# Shaping a minibinder against a winged helix-turn-helix protein

The starting design is an 88-residue minibinder of helices and strands, and modelling finds no reliable way to seat it on its target, a winged helix-turn-helix domain-containing protein.

Target sequence: MSEIPVIKTRRKGRIHTQSMLIPSEGMVSQALWAAPPARLSDLGTIRQALATEYGADACCPVTVQRHLVEISKCGKAPYWRVVDPERPFARRMEGGAELIRQRLNDERANADQRKASSNSAS

Starting binder: NFFEAKGYVEISDEEFELLKMMSEDEKEEKAKELGVSSSKAKFYGEILNKYPKFDKKEFKYYLADPLSKKDRKIIRRILKKILEEFEQ

In silico complex, binder last:
Amino acid sequence: MSEIPVIKTRRKGRIHTQSMLIPSEGMVSQALWAAPPARLSDLGTIRQALATEYGADACCPVTVQRHLVEISKCGKAPYWRVVDPERPFARRMEGGAELIRQRLNDERANADQRKASSNSAS
Amino acid sequence: NFFEAKGYVEISDEEFELLKMMSEDEKEEKAKELGVSSSKAKFYGEILNKYPKFDKKEFKYYLADPLSKKDRKIIRRILKKILEEFEQ
Repeated sequence: MSEIPVIKTRRKGRIHTQSMLIPSEGMVSQALWAAPPARLSDLGTIRQALATEYGADACCPVTVQRHLVEISKCGKAPYWRVVDPERPFARRMEGGAELIRQRLNDERANADQRKASSNSAS
Repeated sequence: NFFEAKGYVEISDEEFELLKMMSEDEKEEKAKELGVSSSKAKFYGEILNKYPKFDKKEFKYYLADPLSKKDRKIIRRILKKILEEFEQ
């Protein structure tokens, strides 16, 4: 279920080092569920939030992208909240950019329906 | 590709994200590892540090500057070294 985080140290220039989180698929999935529905969040912001949560300076972008591809195939978590359908990476997702747009639109329609029902109930 | 014929270097999403994560100094140091002169290394570091172009028509990212055939080959080797560092 939960996985132990891997943090690696890499050299950053001649005299500095950087710790880098190698996130598990579960950690990425959890971050996706925490992202606001009906919106496209910046993937870089999500990576930094993961790094901060686990006490690393940065989060490996290659590992995150690989996990997002796998998450899209199994439908485990809402990857469409962080994968921009207008960028080439979206084409690596199961169903491509069009499925991302559809999922975001579905979430927006759901949010609008809840708003309309609330207005009617008052 | 029209951009490749004009001397622009295509980069992948992975390469774009890795370049954003790196400082200009890191990019220059990667170039130095290939044995190029210090001035060439600085030049390549500057090229790799510019925000890439997005071509909506081809749906691709390109480095911001057109480059000679020789410089494009060297840039591809630098990008390969960068990607290999992060693929573990």

All structures and effects on binding described here come from computation, not experiment. Each variant is built on, and compared with, the best design so far, called the reference. Substitutions are always in the binder.

## The binder's second helix and second strand

With the binder unplaced, Glu17 in helix 2 has no assignable partner. Is binding increased, decreased or unchanged by proline in place of Glu17?

Result: Decreased, by prediction. The variant also lacks a reliable placement, so contacts offer no explanation, though proline tends to disrupt helices. Glu17 stays.

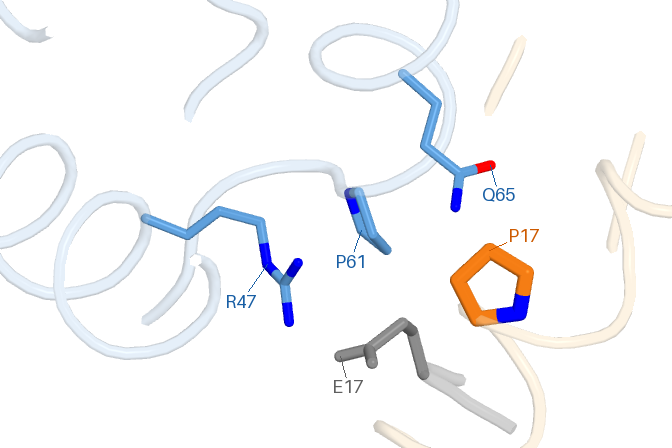
Proline in place of Glu17 with the target's Arg47, Pro61 and Gln65; close-ups show the old side chain gray, the new one orange and target residues blue. Here and below, any dashes link polar atoms that lie close in one sampled model; the text follows the consensus of the predictions, so the two can differ.

Phe16, in the same helix, likewise has no known partner. Does tyrosine in place of Phe16 make the binder stick better?

Result: Yes, predicted binding improves, and this variant becomes the reference. Tyr16 makes no consistent contact with the target, so the benefit of its hydroxyl may be indirect.

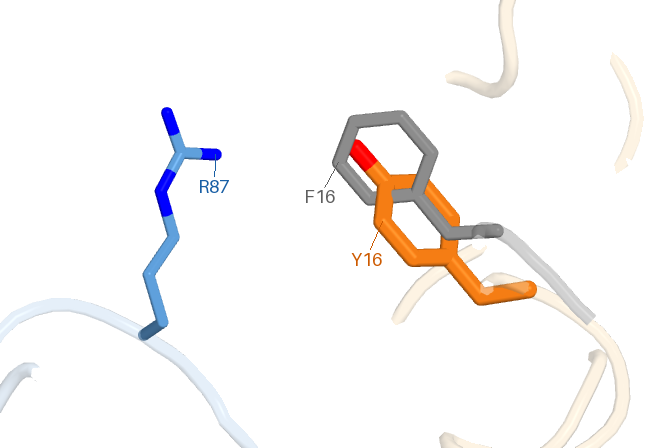
Tyrosine in place of Phe16, with the target's Arg87.

Phe59, in strand 2, rests against the target's Glu86, Arg87, Pro88 and Arg91. How would binding shift with glutamine in place of Phe59?

Result: It is predicted to strengthen greatly, and Gln59 is carried forward. Glutamine keeps the packing with Pro88 and Arg91, while the binder's Glu29 gains contact with the target's Arg14, and its Phe54 with Arg87. A slimmer, more flexible side chain may let the whole binder settle better.

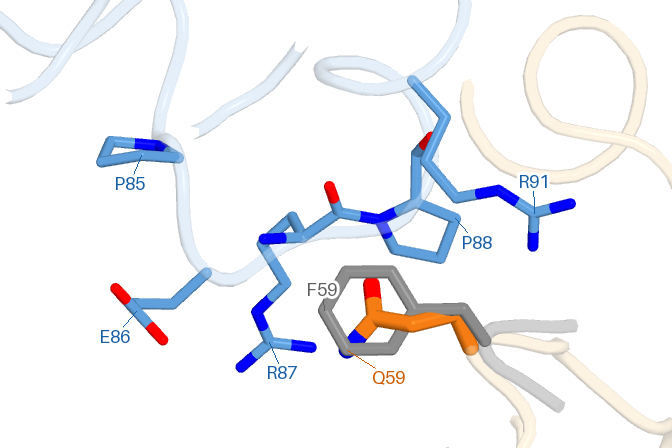
Glutamine in place of Phe59, with the target's Pro85 to Pro88 and Arg91.

Met21, in helix 2, lies against the target's Pro61. Would the binder hold more firmly with phenylalanine in place of Met21?

Result: Yes, more firmly in the model, and Phe21 joins the reference. The ring reaches the target's Met20 and Ala58 as well as Pro61, although the binder's Glu17 loses its Pro61 contact. Fuller coverage of this nonpolar patch probably explains the gain.

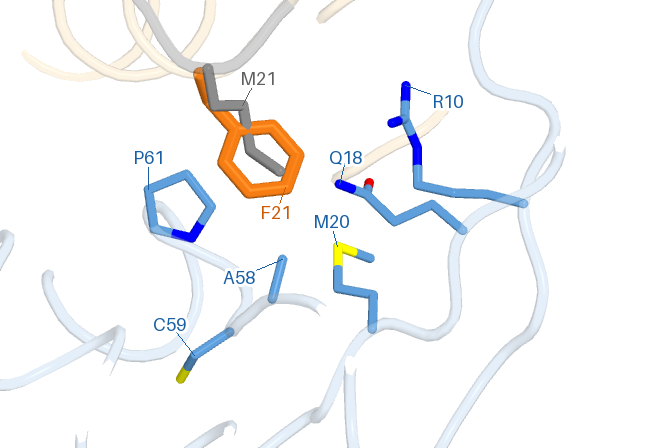
Phenylalanine in place of Met21, with target residues including Met20, Ala58 and Pro61.

Gln59 now hydrogen-bonds to the backbone of the target's Glu86 and packs against Pro88 and Arg91. What happens with lysine in place of Gln59?

Result: Predicted binding gets much weaker, so Gln59 stays. Lysine only grazes those three residues and loses the hydrogen bond. Its positive charge may be unwelcome beside the target's arginines.

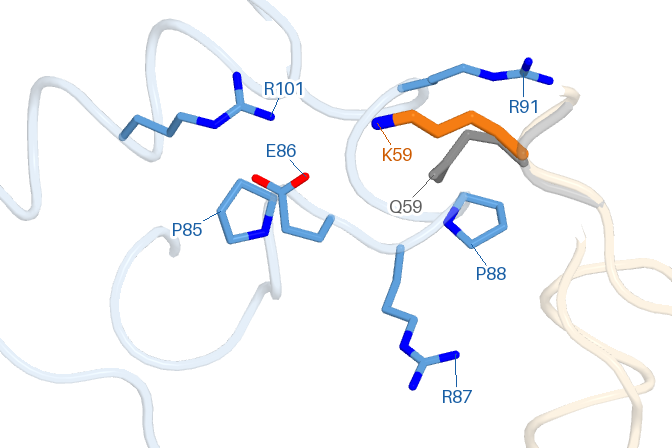
Lysine in place of Gln59, with target residues including Glu86, Pro88 and Arg91.

## Around the target's Arg14 and Pro88

The binder's Glu29, in helix 3, packs against the target's Gly13 and Arg14, while its Lys60 just brushes Pro88. Is binding increased, decreased or unchanged by leucine in place of Glu29 together with tyrosine in place of Lys60?

Result: Decreased in the prediction, and neither is kept. Leu29 touches Gly13 but not Arg14, Tyr60 gets no better hold on Pro88, and the binder's Gln59 slips off that proline. Either substitution could be responsible.

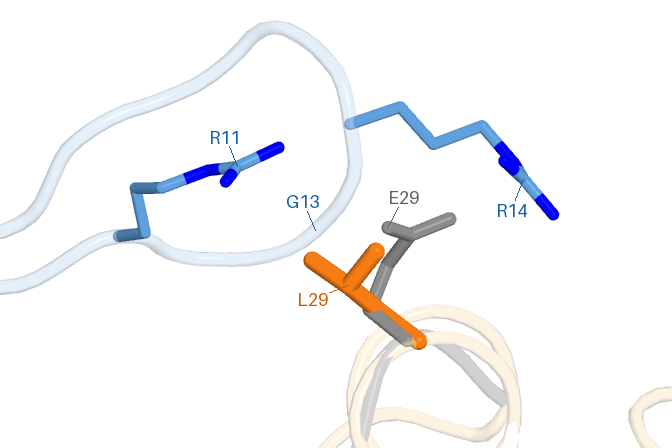
Leucine in place of Glu29, with the target's Arg11, Gly13 and Arg14.

The binder's Asp13, in helix 2, packs against the target's Pro88 and Phe89 and hydrogen-bonds to the Phe89 backbone. Its Phe54, in strand 1, rests on Arg87 and Pro88. Does tryptophan in place of both Asp13 and Phe54 improve binding?

Result: No, computed binding is far worse, and both are dropped. Trp54 keeps the same partners. Trp13 touches the target's Gln65 and Phe89 but loses the hydrogen bond and Pro88, which the binder's Gln59 also leaves. The large rings may crowd this surface, though their effects cannot be separated.

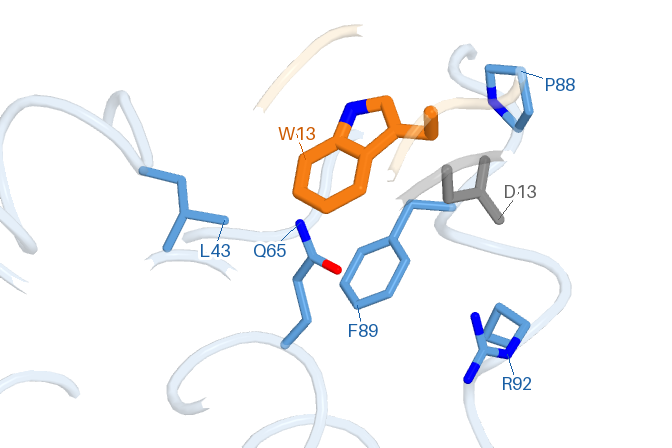
Tryptophan in place of Asp13, with target residues including Gln65, Pro88 and Phe89.

Gln59 still meets the target's Glu86 backbone, Pro88 and Arg91. How would binding shift with arginine in place of Gln59?

Result: It is expected to weaken, and the reference stands. Arg59 forms a salt bridge with the target's Glu86, hydrogen-bonds to the Pro85 backbone, packs against Pro88 and bonds through its own backbone to Arg91. However, it also approaches the target's Arg101, and repulsion may outweigh these attractive contacts.

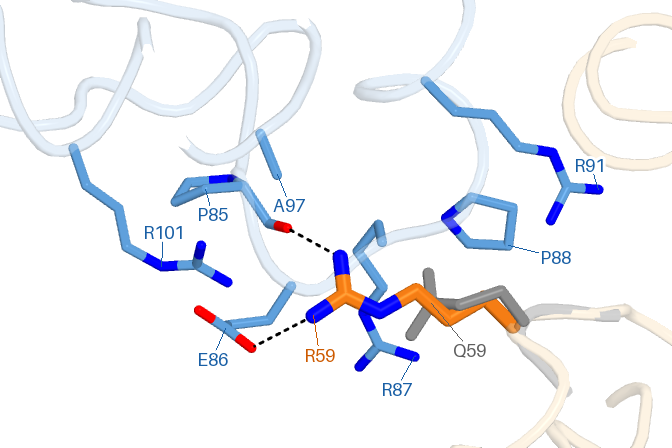
Arginine in place of Gln59, with target residues including Pro85, Glu86, Arg91 and Arg101.

## Near the target's Pro61 and its Arg10 to Arg14 stretch

Phe21 covers the target's Met20, Ala58 and Pro61. Would the binder hold more firmly with alanine in place of Phe21?

Result: No, far less firmly in the model, so Phe21 remains. Alanine makes only glancing contact with Pro61. A methyl group probably leaves most of the nonpolar patch uncovered.

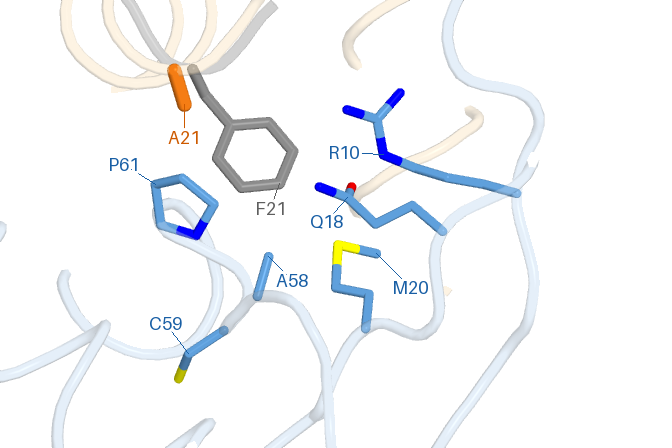
Alanine in place of Phe21, with target residues including Met20, Ala58 and Pro61.

Glu85, in helix 5, forms a salt bridge with the target's Arg10. What happens with glutamine in place of Glu85?

Result: Predicted binding is roughly unchanged, and Glu85 is retained. Gln85 only skims the target's Arg10 and Arg11, while the binder's Phe21 gains contact with Arg10. The salt bridge may contribute little, or the new packing may offset its loss.

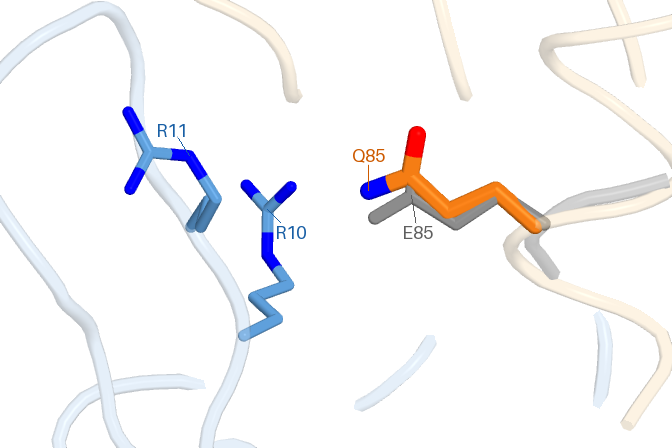
Glutamine in place of Glu85, with the target's Arg10 and Arg11.

The reference's Phe21 still lies across the target's Met20, Ala58 and Pro61. Is binding increased, decreased or unchanged by glutamine in place of Phe21?

Result: Decreased, as computed, and the ring stays. Gln21 keeps Pro61 and hydrogen-bonds to the target's Arg47 and Cys59 backbone. Elsewhere, the binder's Asp13 gains a backbone hydrogen bond to the target's Gln65, and its Asp25 loses a bond to Arg14. Polar contacts apparently cannot replace the packing on Met20 and Ala58.

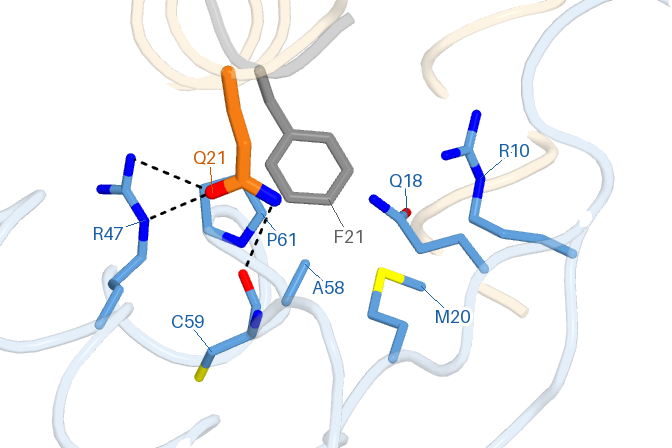
Glutamine in place of Phe21, with target residues including Met20, Arg47, Cys59 and Pro61.

Asp25, in helix 3, touches the target's Gly13 and hydrogen-bonds to the Arg14 backbone. Does glutamate in place of Asp25 make the binder stick better?

Result: No, predicted binding stays about where it was, and Asp25 is kept. Glutamate makes the same contacts, suggesting that this loop accommodates either length of acidic side chain.

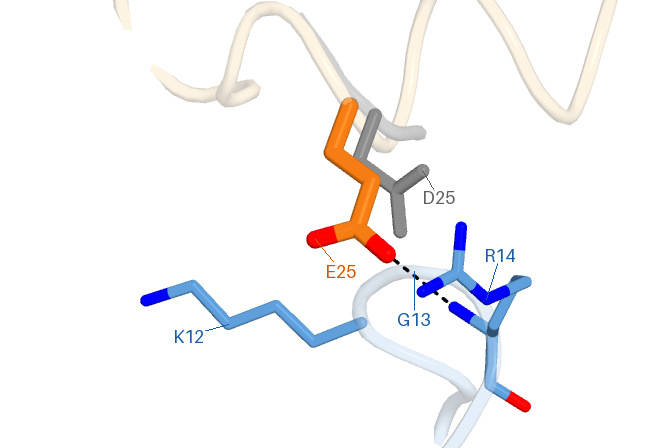
Glutamate in place of Asp25, with the target's Lys12, Gly13 and Arg14.

The binder's Glu17 forms a salt bridge with the target's Arg47, and its Phe54 rests on Arg87 and Pro88. How would binding shift with aspartate in place of Glu17 and leucine in place of Phe54?

Result: It is predicted to strengthen, and both enter the reference. Leu54 keeps the same partners. Asp17 preserves the salt bridge and adds a hydrogen bond to the target's Gln65, which also bonds to the backbones of the binder's Asp13 and Glu14. Smaller side chains may seat helix 2 more closely, but neither substitution can be credited alone.

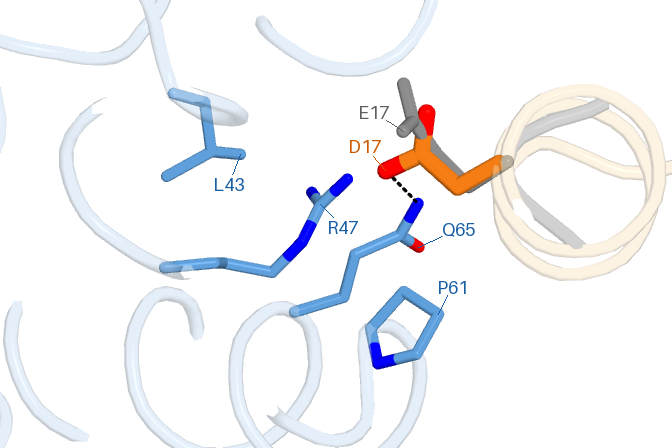
Aspartate in place of Glu17, with the target's Leu43, Arg47, Pro61 and Gln65.

## The target's Pro88 face and Gly13 loop

In this reference, Gln59 packs against the target's Pro88 and Arg91. Would the binder hold more firmly with leucine in place of Gln59?

Result: No, far less firmly by prediction, and Gln59 stays. The binder can no longer be placed reliably, so there are no contacts to interpret. Branched leucine, like the original phenylalanine, may be the wrong shape here.

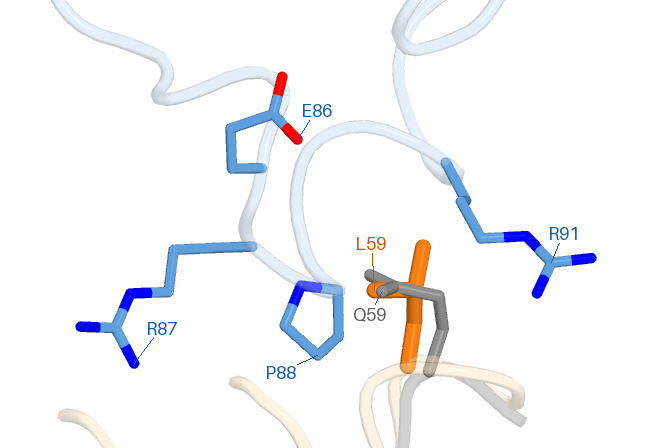
Leucine in place of Gln59, overlaid on the reference pose, with the target's Glu86, Arg87, Pro88 and Arg91.

Glu29 lies against the target's Gly13 and Arg14. What happens with glutamine in place of Glu29?

Result: Very little in the model, and the reference is unchanged. Gln29 touches both residues only lightly, so neither the charge nor close packing seems essential at this position.

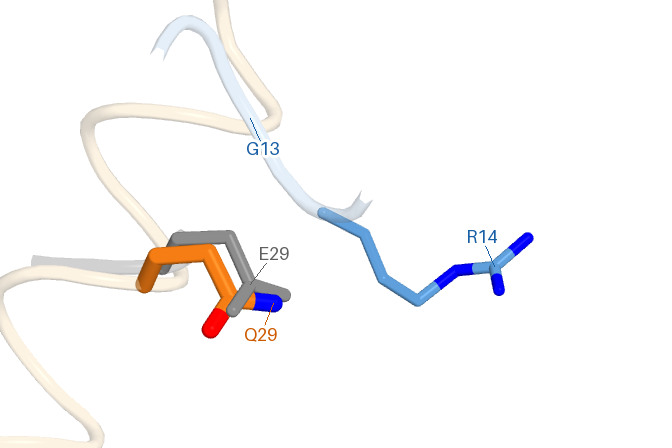
Glutamine in place of Glu29, with the target's Gly13 and Arg14.

Asp13 packs against the target's Pro88 and Phe89, hydrogen-bonds to the Phe89 backbone and uses its own backbone to bond with Gln65. Is binding increased, decreased or unchanged by arginine in place of Asp13?

Result: Greatly decreased in the prediction, so Asp13 stays. No dependable placement emerges. Plausibly, a long positive side chain cannot mimic aspartate's hydrogen bond and is repelled by the target's nearby arginines.

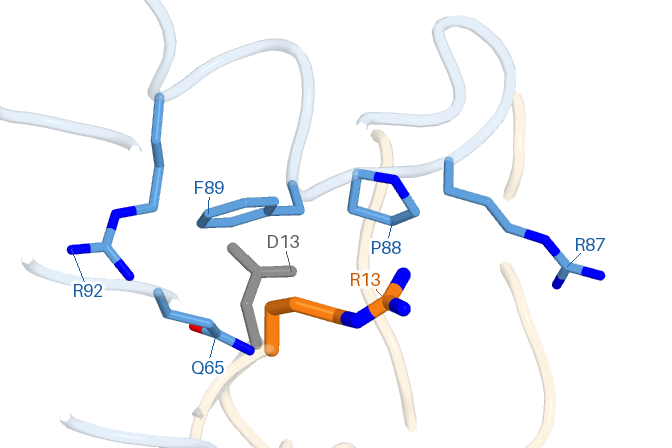
Arginine in place of Asp13, overlaid on the reference pose, with target residues including Gln65, Pro88, Phe89 and Arg92.

## The binder's C-terminal region and second strand

Leu83, in helix 5, makes only slight contact with the target's Val62. Does alanine in place of Leu83 improve binding?

Result: No, predicted binding is far worse, and Leu83 is retained. Ala83 has no consistent target contact. The binder's Glu14 also loses its backbone bond to the target's Gln65, and its Glu87 no longer packs against Arg66. Leucine may support the binder's own fold, holding these other residues in position.

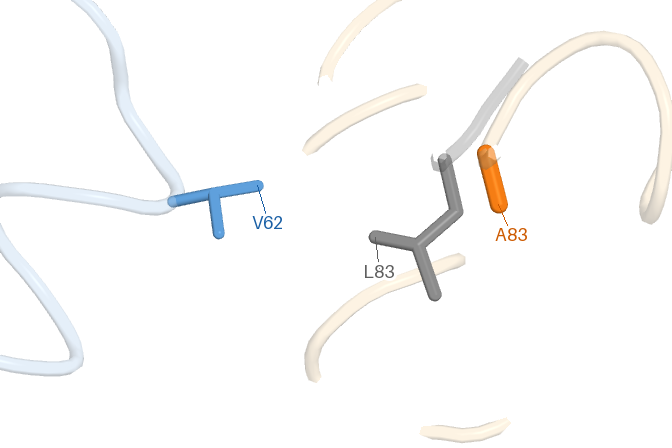
Alanine in place of Leu83, with the target's Val62.

Gln88, the binder's terminal residue, rests on the target's Ile22. How would binding shift with glutamate in place of Gln88?

Result: It is not expected to shift appreciably, and Gln88 stays. Glu88 trades the Ile22 contact for a hydrogen bond from its own backbone to the target's Lys8. A flexible chain end can probably adopt either arrangement.

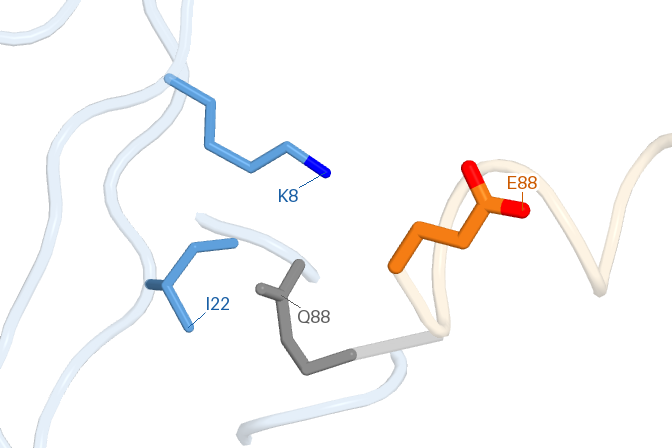
Glutamate in place of Gln88, with the target's Lys8 and Ile22.

Gln59 continues to lie against the target's Pro88 and Arg91. Would the binder hold more firmly with methionine in place of Gln59?

Result: No, about as firmly in the model, so Gln59 remains. Methionine keeps both contacts and adds the target's Arg87. Being slender, flexible and uncharged appears to matter more than having an amide.

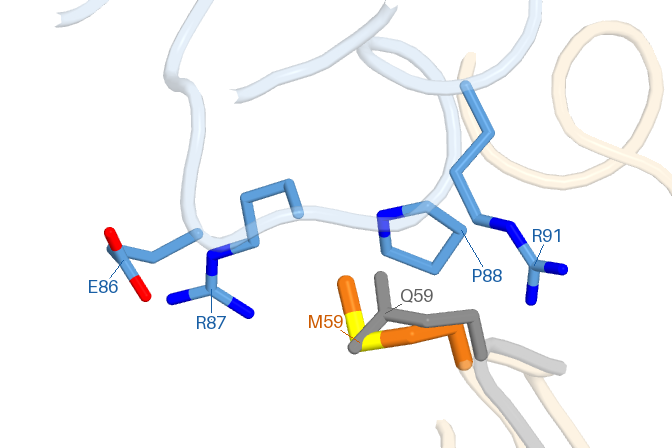
Methionine in place of Gln59, with the target's Glu86, Arg87, Pro88 and Arg91.

## The whole interface

The best design carries Tyr16, Asp17, Phe21, Leu54 and Gln59. It is predicted to bind far better than the start, and its interface is modelled with confidence.

Final binder: NFFEAKGYVEISDEEYDLLKFMSEDEKEEKAKELGVSSSKAKFYGEILNKYPKLDKKEQKYYLADPLSKKDRKIIRRILKKILEEFEQ

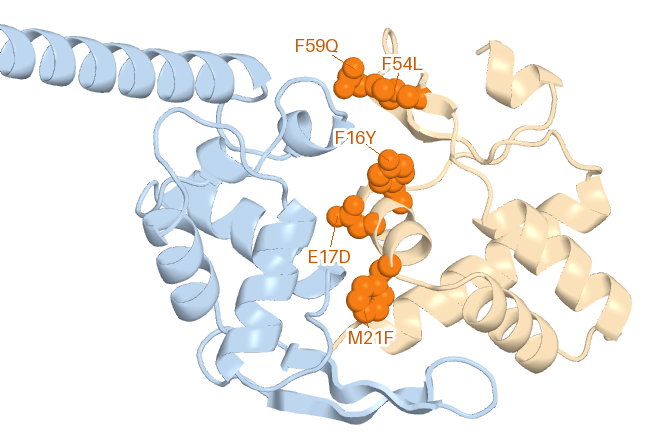
The final complex, with the target pale blue, the binder pale orange and side chains that differ from the start as orange spheres.

What does this target want from a binder? The predictions favor acidic residues facing its many arginines, arranged around a nonpolar center. In helix 2, the binder's Asp13 meets the target's Phe89 backbone, Glu14 pairs with Arg66 and Arg92, and Asp17 pairs with Arg47, all three also bonding to Gln65. Position 21 does best with an aromatic ring over the target's Met20, Ala58 and Pro61. The binder's Leu18 and Phe86, though never varied, extend that packing to the target's Val62.

Against the target's Pro88, the models favor glutamine or methionine at binder position 59, with leucine serving at 54. Tyr16 and Leu83 are worth keeping despite little direct contact, while positions 25, 29, 85 and 88 tolerate conservative changes. The predictions argue against positive charge at 13 or 59, leucine or phenylalanine at 59, paired tryptophans at 13 and 54, proline at 17, a small or polar residue at 21, and alanine at 83.